The surface this antibody covers is mostly helical, with loops and a little strand at its edges. Oily target residues (I64, V67, L71, I96, I99, I104) lie among charged ones: K60, K66 and K93 are positive, while D62, E70, D97, E105 and E108 are negative. A good partner therefore has to bury greasy side chains and match charges at the same time. The target is an LpdD-like chaperone-like domain-containing protein from Eubacteriales.

Target sequence: MEDMIEIKRTKGRVSLKLNAIHLGEDLCIIITGGDRPHLGAITVGSKDVEASTFCFPKHKEDHITKVLYELFTASFDKNIVLCCGIHVDKIMKSEIDAISALCIEMIEELKSIINV

The binder is an antibody Fv made of two chains, VH and VL, each numbered sequentially from its first residue. In the starting model, VH does most of the work through its first and third loops (CDR-H1 and CDR-H3), and VL adds a smaller patch around its second loop (CDR-L2).

Starting binder, VH and VL: VH: QVQLQESGPGLVKPSETLSLTCTVSGGSVSDKYILLGWIRQPPGKGLEWIGSIDYSGSTYYNPSLKSRVTISVDTSKNQFSLKMNSMTAADTAVYYCARLLIPGWDDYEDVIRVFVDYWGQGTLVTVSS VL: QSALTQPPSVSGAPGQRVAISCTGSSAYIGANNVVHWYQQLPRTAPKLLIYGNSIRLSGVPDRFSGSQSGTSASLVITGLQPEDEADYFCQSFNPSTKITVFGTGTKVTVL

Predicted structure:
């Protein structure tokens, strides 16, 4: 818990949170948000291991989860798990766009914090 | 770590067909979250997207080149290829293979934010007799 | 005839501000599109610099900033440094046609 990083972003009614937890040199990243957070998708892998993405039934976070994984692992070579669960009731197109942008913003900030 | 490497001839005669192959390592060519693409750059000029292919085999081409371009995938070799017919001197360029990411949601096509995350090293193709 | 137009060149002394515009039709820069920016150093492949109009990728100095308004996008470099001398390209994607388009490119010269 003492090595946990927390990043928050809000645009309109969309509020997102990223938590990153060190597992020694490895990393667990959790992104949640919206009005009813959940777990939608997970990507695991490392620089030397081809990524594996799983999406729970009736969830759509797998594309953004995979993209965030790829952006992060371009400069991070240890084992990583990235989890994403975001839900917004009656979501509008502009809010879908905002979620994607905020998620990428948080991942890029995380890379800066851990100096990768 | 994903790497892309172009291979093929550096010299093509006018009116002949260019054939290039991109070998992908550290990732699969059969990936629903990516597009595989070809982009070229004439000497001293800008970038021109030639076309892309998705995991389902659907192809998308630059309208100005569509009539003479074919992009294909060989999943058994983890490669994808470009064929461009009727080459002329104007086609002299550095040719890049590329991987593009699709960060949007499948059901929300209006917010697809496709970008190039990996480029090959580039291979110069000269069209000369 | 490119769908995205950039000035061919801009220049500035070290420490100065330069701006690069990227303009196009609403099919490529509008309410349903974003603009990405790439830096291409001499004799190298391009590298993604700015995602989604304004998001700097890791390792990109905060003197780089991007924005989009209407059918125009802009990349701004404040406090220009010699290592910023490169070609810069905007890029967008039309989700209806699945066509990717690059801007005409801008050479930044540091005087």
């Amino acid at each position: 818990m003492e090595d946990m990083i927390e990043i928050k972003r809000t645009k309109g009614r969309v509020s997102l949170k990223l938590n990153a937890i060190h597992l020694g040199e490895d990393l667990c990243i959790i992104i949640t948000g919206g009005d009813r957070p959940h777990l939608g998708a997970i990507t695991v892998g490392s620089k030397d291991v081809e990524a594996s993405t799983f999406c729970f039934p009736k969830h759509k976070e797998d594309h953004i989860t995979k993209v965030l994984y790829e952006l992060f692992t371009a400069s991070f070579d240890k084992n990583i798990v990235l989890c994403c669960g975001i839900h917004v009731d009656k979501i509008m197109k502009s809010e879908i766009d905002a979620i994607s942008a905020l998620c990428i913003e948080m991942i890029e900030e995380l890379k800066s914090i851990i100096n990768v | 770590q994903v790497q892309l490497q172009e291979s093929g001839p550096g010299l093509v005669k006018p009116s002949e067909t260019l054939s290039l192959t991109c070998t992908v390592s550290g990732g699969s060519v059969s990936d629903k979250y990516i597009l595989l693409g070809w982009i070229r750059q004439p000497p001293g000029k800008g970038l021109e997207w030639i076309g892309s292919i998705d995991y389902s085999g659907s192809t998308y081409y630059n309208p100005s080149l569509k009539s003479r371009v074919t992009i294909s995938v060989d999943t058994s070799k983890n490669q994808f290829s470009l064929k461009m017919n009727s080459m002329t001197a104007a086609d002299t360029a550095v040719y890049y293979c590329a991987r593009l990411l699709i960060p949007g949601w499948d059901d929300y096509e209006d917010v697809i934010r496709v970008f190039v995350d990996y480029w090959g090293q580039g291979t110069l193709v000269t069209v000369s007799s | 005839q490119s769908a995205l137009t950039q000035p061919p060149s801009v220049s500035g002394a070290p420490g100065q501000r330069v701006a690069i515009s990227c303009t196009g039709s609403s099919a490529y820069i509008g309410a349903n599109n974003v603009v990405h920016w790439y830096q291409q150093l001499p004799r190298t492949a391009p590298k993604l610099l700015i995602y989604g109009n304004s998001i700097r990728l890791s390792g990109v100095p905060d003197r780089f900033s991007g924005s989009q308004s209407g059918t125009s996008a802009s990349l701004v470099i404040t406090g220009l440094q010699p290592e910023d001398e490169a070609d810069y390209f905007c890029q967008s994607f039309n989700p209806s046609t699945k066509i990717t388009v690059f801007g005409t490119g801008t050479k930044v010269t540091v005087l």

Nothing here has been tested in a laboratory: the structures are computed, and each effect is called from how well a prediction model rates the modelled interface. Each trial changes the best design so far, and a mutation is kept only if the prediction improves.

Trial 1. In CDR-L2, VL S58 lies at the edge of the interface. What does one extra methyl group do there, in S58T?

Prediction: almost nothing changes in predicted affinity, and S58 stays. The serine's backbone hydrogen-bonds to target E108, and its side chain touches K111 and bonds to the backbone of V116. Threonine keeps the backbone bond, swaps the V116 bond for side-chain bonds to E108, and also touches S112. The exchange probably balances out, since both side chains are small and carry a hydroxyl.

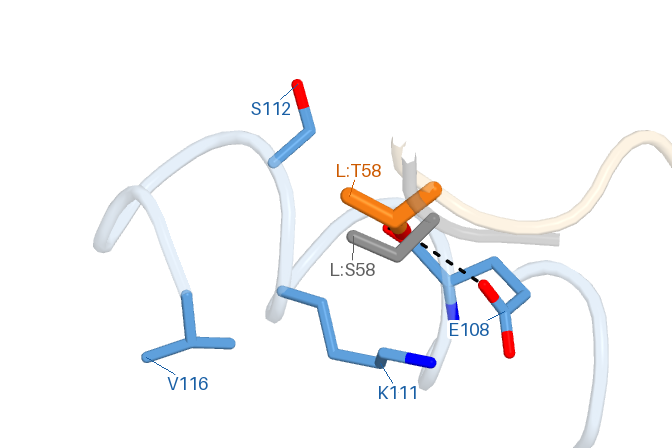
VL S58T with target residues E108, K111, S112 and V116; the old side chain is gray, the new one orange and the target blue. Dashes in these pictures mark polar contacts in a single prediction; only those that persist from model to model count as bonds in the text.

Trial 2. VH L101 sits in CDR-H3. Can its close relative isoleucine replace it, as L101I?

Prediction: predicted binding is far weaker, so L101 stays. Leucine rests against target V67 and E70. With isoleucine the model no longer settles on a placement for the binder, so there are no new contacts to read. Both residues are oily and equal in size, so the difference in branching may matter, though the contacts cannot confirm it.

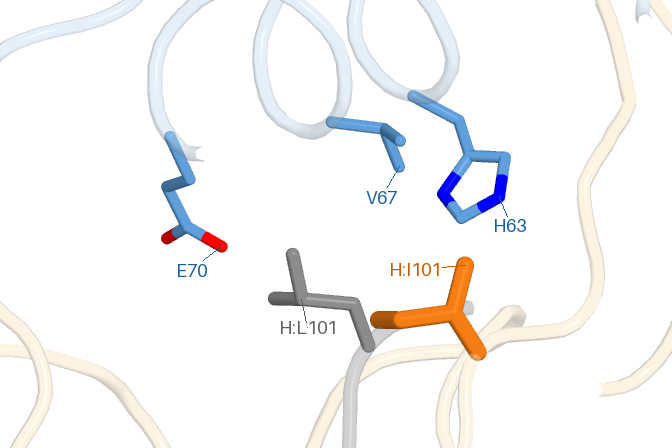
VH L101I beside target residues H63, V67 and E70.

Trial 3. VH Y33 is in CDR-H1. What if its aromatic ring gives way to a polar amide, in Y33Q?

Prediction: the predicted effect is strongly negative, and Y33 is kept. Tyrosine lies against target T53, D62, H63 and K66 and hydrogen-bonds to D62. The glutamine variant has no dependable placement. Glutamine can hydrogen-bond but has no ring, which suggests that the broad aromatic surface matters here.

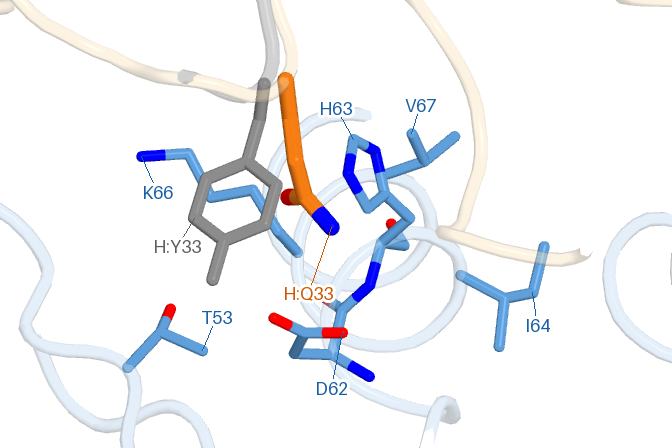
VH Y33Q, laid onto the earlier design's pose, near target residues T53, D62, H63, I64, K66 and V67.

Trial 4. VH R113 is in the later part of CDR-H3. Does the position need its charge, or will neutral glutamine do, as in R113Q?

Prediction: predicted affinity falls steeply, so the arginine remains. R113 forms a salt bridge with target D97. Glutamine carries no charge and cannot form one, a likely reason for the drop. The model finds no reliable arrangement for this variant.

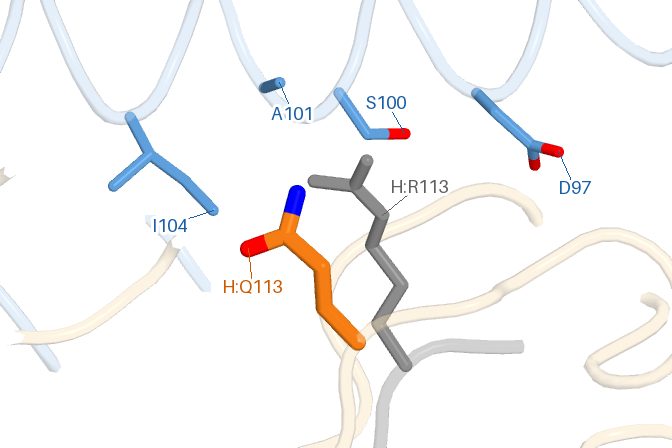
VH R113Q with target residues D97, S100, A101 and I104.

Trial 5. VL Y51 is a framework residue bordering CDR-L2. How does the site take a positive charge, in Y51K?

Prediction: badly, with predicted binding much weaker, and Y51 stays. The tyrosine leans on target I104, an oily residue. Lysine's charge is probably a poor match for that neighbor, and the modelled complex loses its defined pose.

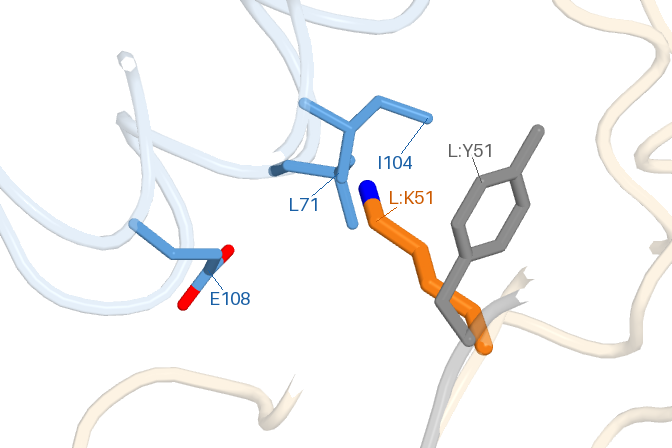
VL Y51K, laid onto the earlier design's pose, near target residues L71, I104 and E108.

Trial 6. VL L57 belongs to CDR-L2. What follows when this oily residue becomes polar, in L57Q?

Prediction: a large drop in predicted affinity, so L57 is retained. Leucine's recorded contact is with target E108, a charged residue, yet polar glutamine does not substitute for it, and the binder's placement becomes uncertain. The position seems to favor an apolar side chain, although this one contact does not fully explain so large an effect.

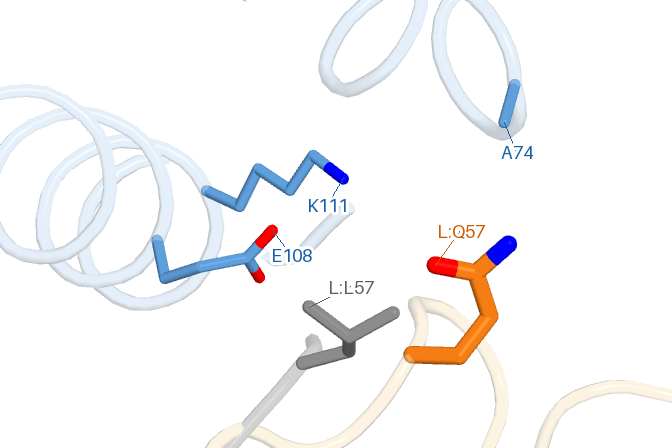
VL L57Q with target residues A74, E108 and K111.

Trial 7. Back at VH Y33 in CDR-H1, what does a negative charge do, in Y33E?

Prediction: predicted binding is again far weaker, and Y33 stays. The tyrosine's contacts with target T53, D62, H63 and K66 cannot be traced in the variant, which has no trustworthy pose. Glutamate lacks the ring, as glutamine did, and its charge would probably also be repelled by D62.

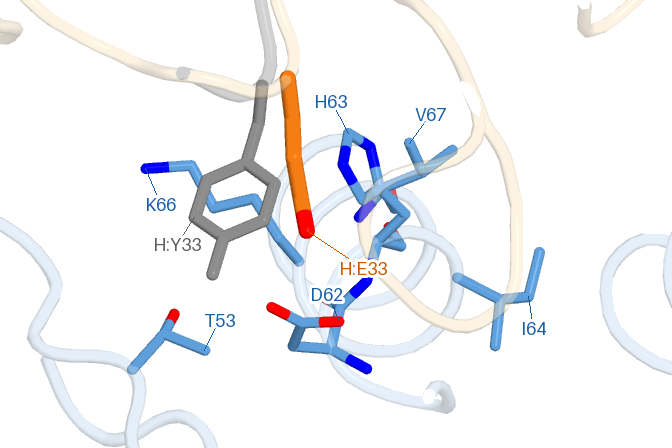
VH Y33E, laid onto the earlier design's pose, near target residues T53, D62, H63, I64, K66 and V67.

Trial 8. VH G104 lies in the middle of CDR-H3 and has no side chain. What does a long, positively charged one do, in G104K?

Prediction: predicted affinity rises, and K104 joins the best design so far. Glycine hardly meets target H63, whereas lysine lies against it and its backbone bonds to the backbone of I64. Nearby, the backbone of VH P103 bonds to S100 and VH Y108 reaches K93, while VH W105 loses K60 and VL I55 loses I104. The added side chain probably helps by covering surface that glycine leaves open.

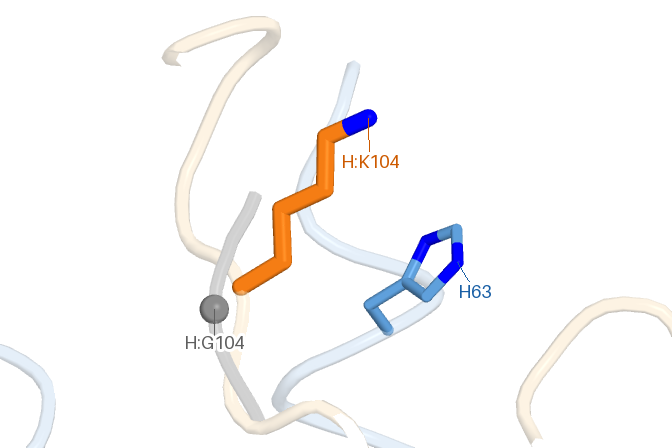
VH G104K beside target residue H63.

Trial 9. VH D31 is in CDR-H1. Can an oily residue stand in for this acid, in D31I?

Prediction: the predicted effect is severely negative, so D31 is kept. The aspartate makes a salt bridge with target K66, and isoleucine makes no lasting contact. The salt bridge between VH K32 and D62 disappears too. VH Y33, L101 and P103 gain oily contacts with V67, L71 and I104, but these do not compensate. The likely cause is the loss of a negative charge facing K66.

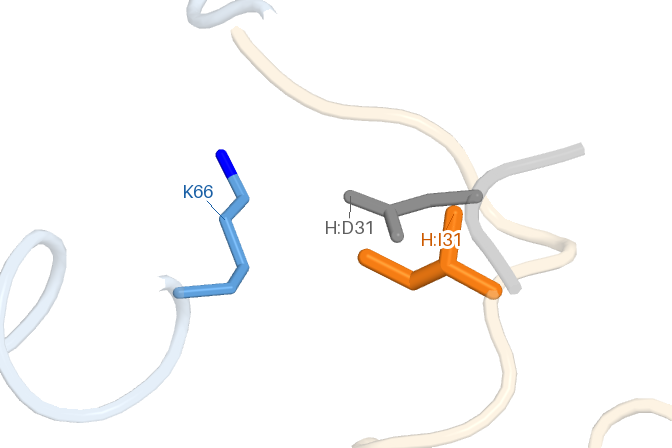
VH D31I beside target residue K66.

Trial 10. VH D106 is in CDR-H3, two positions after the new lysine. What happens if its side chain is removed altogether, in D106G?

Prediction: predicted binding is far stronger, and G106 is carried forward. The aspartate had a salt bridge with target K60; the glycine instead has a backbone-to-backbone hydrogen bond with the same residue, and VH W105 touches K60 again. Other contacts vanish: the backbone bonds of VH P103 to S100 and K104 to I64, and the touch of VH D107 on K60. Glycine's small size may let the loop fit better, but the contacts alone do not account for so large a gain.

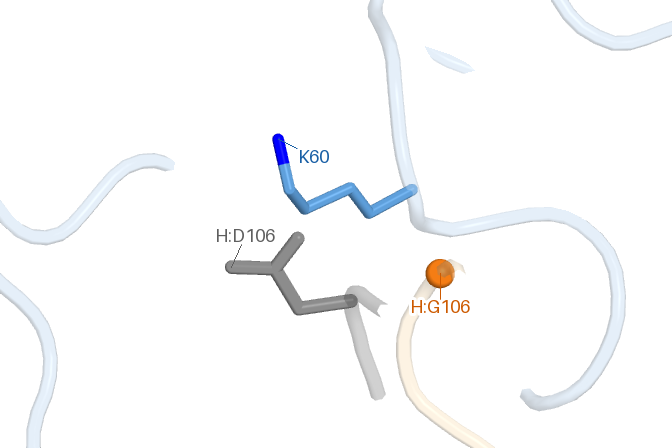
VH D106G beside target residue K60.

Trial 11. VL S54, in CDR-L2, has no lasting contact with the target. Is it worth adding a charged arm, in S54R?

Prediction: no, predicted affinity falls, and S54 stays. This happens even though the arginine forms a salt bridge with target E105 and the backbone bonds of VH P103 to S100 and VH K104 to I64 return. The contacts do not explain the loss. One possibility is that holding a long, charged side chain in place costs more than the new bridge repays.

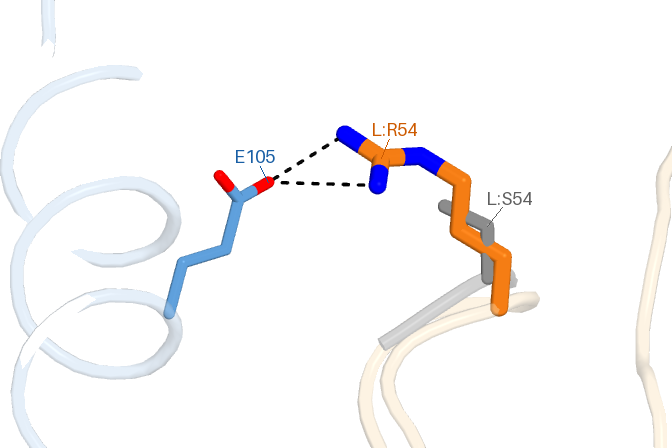
VL S54R beside target residue E105.

Trial 12. VH R113 in CDR-H3 comes up again, this time with its charge preserved. Is lysine an adequate replacement, in R113K?

Prediction: it is not, as predicted binding is weaker, and R113 remains. Both side chains form a salt bridge with target D97, so positive charge alone is not enough. Arginine's larger charged group may suit the site better, but the listed contacts do not show why.

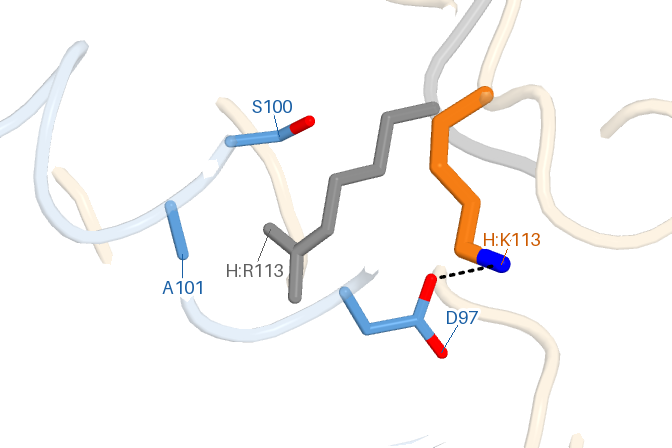
VH R113K with target residues D97, S100 and A101.

Trial 13. VL R56, in CDR-L2, sits at the margin of the interface. Would an aromatic residue make more of the spot, in R56Y?

Prediction: the predicted effect is negative, and R56 is kept. Arginine and tyrosine alike only graze target E108. Elsewhere, VH Q1 gains a backbone bond with K47 and VH W105 loses its touch on I64. Giving up a positive charge near acidic E108 is a plausible reason, though the evidence is thin.

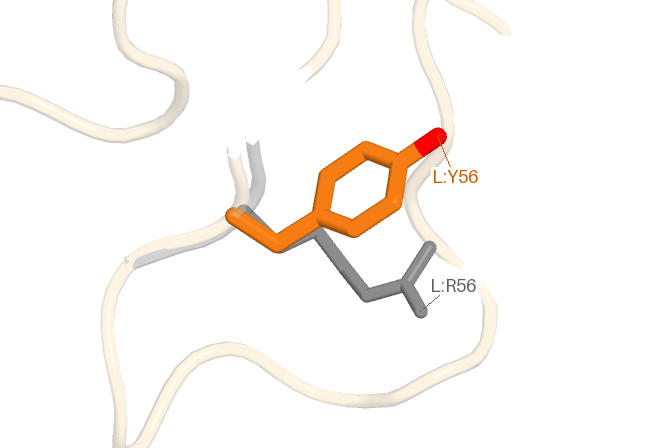
VL R56Y, with no target residue close enough to be drawn.

Trial 14. VH W105 is a large aromatic residue in CDR-H3. Can a slim, charged one take its place, in W105K?

Prediction: predicted affinity collapses, so the tryptophan stays. W105 fills a mostly oily patch of the target, touching I64, I86, I96 and I99 as well as K60 and E61. Lysine offers no ring and brings a positive charge close to K60, a likely mismatch. No firm pose emerges for the variant.

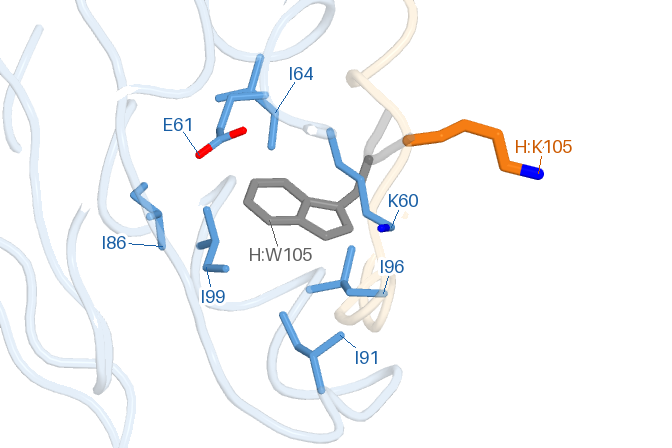
VH W105K, laid onto the earlier design's pose, near target residues K60, E61, I64, I86, I91, I96 and I99.

Trial 15. VL Y51 returns, now exchanged for something small and uncharged. What does Y51T do?

Prediction: predicted binding holds about level, and Y51 stays. Threonine only brushes target I104, where tyrosine lay against it. VH L101 and P103 pick up contacts with L71, S100 and I104, while VH S28, W105 and F115 give up contacts with E50, K60 and V67. Since lysine failed here and threonine does not, the charge was probably the problem, more than the missing ring.

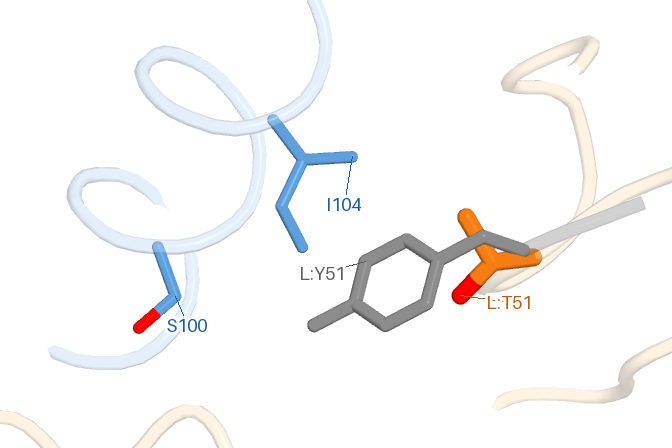
VL Y51T with target residues S100 and I104.

Trial 16. VH P103 is in CDR-H3, just before K104. What changes when this rigid residue becomes valine, in P103V?

Prediction: predicted affinity rises, and V103 enters the best design so far. Both residues rest against target V67, so the contacts do not reveal the source of the gain. Valine keeps the position oily while lifting proline's limits on the backbone, which may help the loop settle.

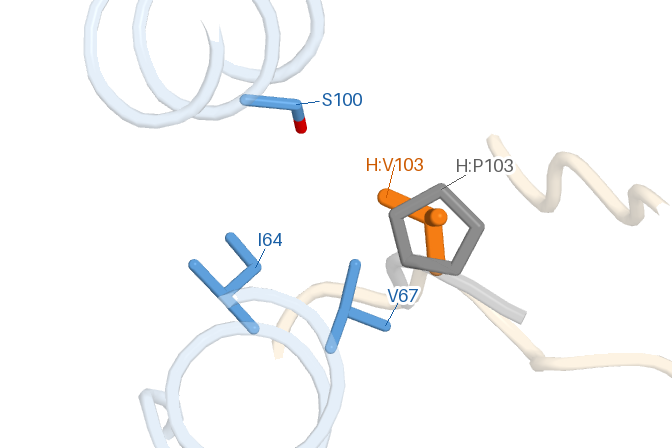
VH P103V with target residues I64, V67 and S100.

Trial 17. VH K32 is in CDR-H1, between D31 and Y33. Does a different positive residue serve as well, in K32R?

Prediction: about equally well, with no clear shift in predicted affinity, so K32 is retained. Lysine pairs with target D62; arginine loses that salt bridge and only skims H63. VH Q1 also trades its bond to the backbone of T73 for contact with K47. The K32 bridge therefore seems to contribute little by itself.

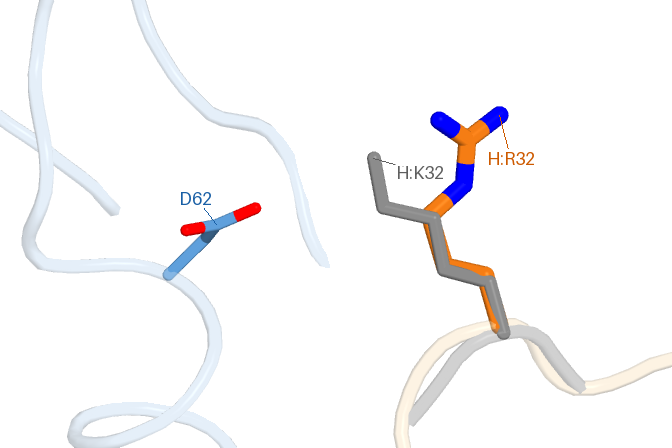
VH K32R beside target residue D62.

The best design overall is the start plus three VH mutations, all in CDR-H3: P103V, G104K and D106G. Its predicted binding is far stronger than the starting design's, and D106G brought the largest single step.

Final binder, VH and VL: VH: QVQLQESGPGLVKPSETLSLTCTVSGGSVSDKYILLGWIRQPPGKGLEWIGSIDYSGSTYYNPSLKSRVTISVDTSKNQFSLKMNSMTAADTAVYYCARLLIVKWGDYEDVIRVFVDYWGQGTLVTVSS VL: QSALTQPPSVSGAPGQRVAISCTGSSAYIGANNVVHWYQQLPRTAPKLLIYGNSIRLSGVPDRFSGSQSGTSASLVITGLQPEDEADYFCQSFNPSTKITVFGTGTKVTVL

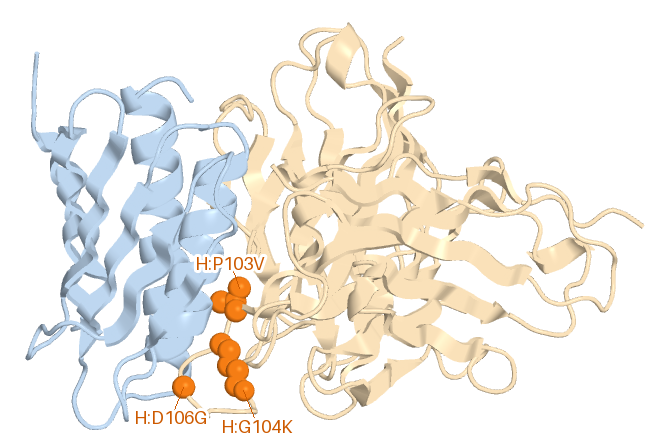
The whole final complex, with the target pale blue, the binder pale orange and the side chains that differ from the start shown as orange spheres.

What does this target want from a binder? The predictions favor an oily and aromatic core in CDR-H3. W105 belongs over the isoleucine patch and L101 against V67 and E70; lysine at the first and even isoleucine at the second are predicted to be very costly. Next to them, valine is preferred to proline at 103, lysine to glycine at 104, and glycine to aspartate at 106, where a backbone bond to K60 takes over from a salt bridge.

Around that core, charges need the right partner and the right shape. D31 should stay acidic to face K66. R113 should stay arginine to face D97, because glutamine fares far worse and lysine still falls short. Y33 should keep its ring, since neither glutamine nor glutamate replaces it. K32 is more forgiving and accepts arginine.

On VL, the predictions favor leucine at 57 and arginine at 56. Position 51 tolerates tyrosine or threonine but not lysine, and position 58 takes serine or threonine equally. What to avoid is charge placed against oily surface, and the assumption that any new salt bridge must help: S54R gains one with E105 and is still predicted to bind less well. Most positions were tried with only one or two replacements, so these are leanings to test, not rules.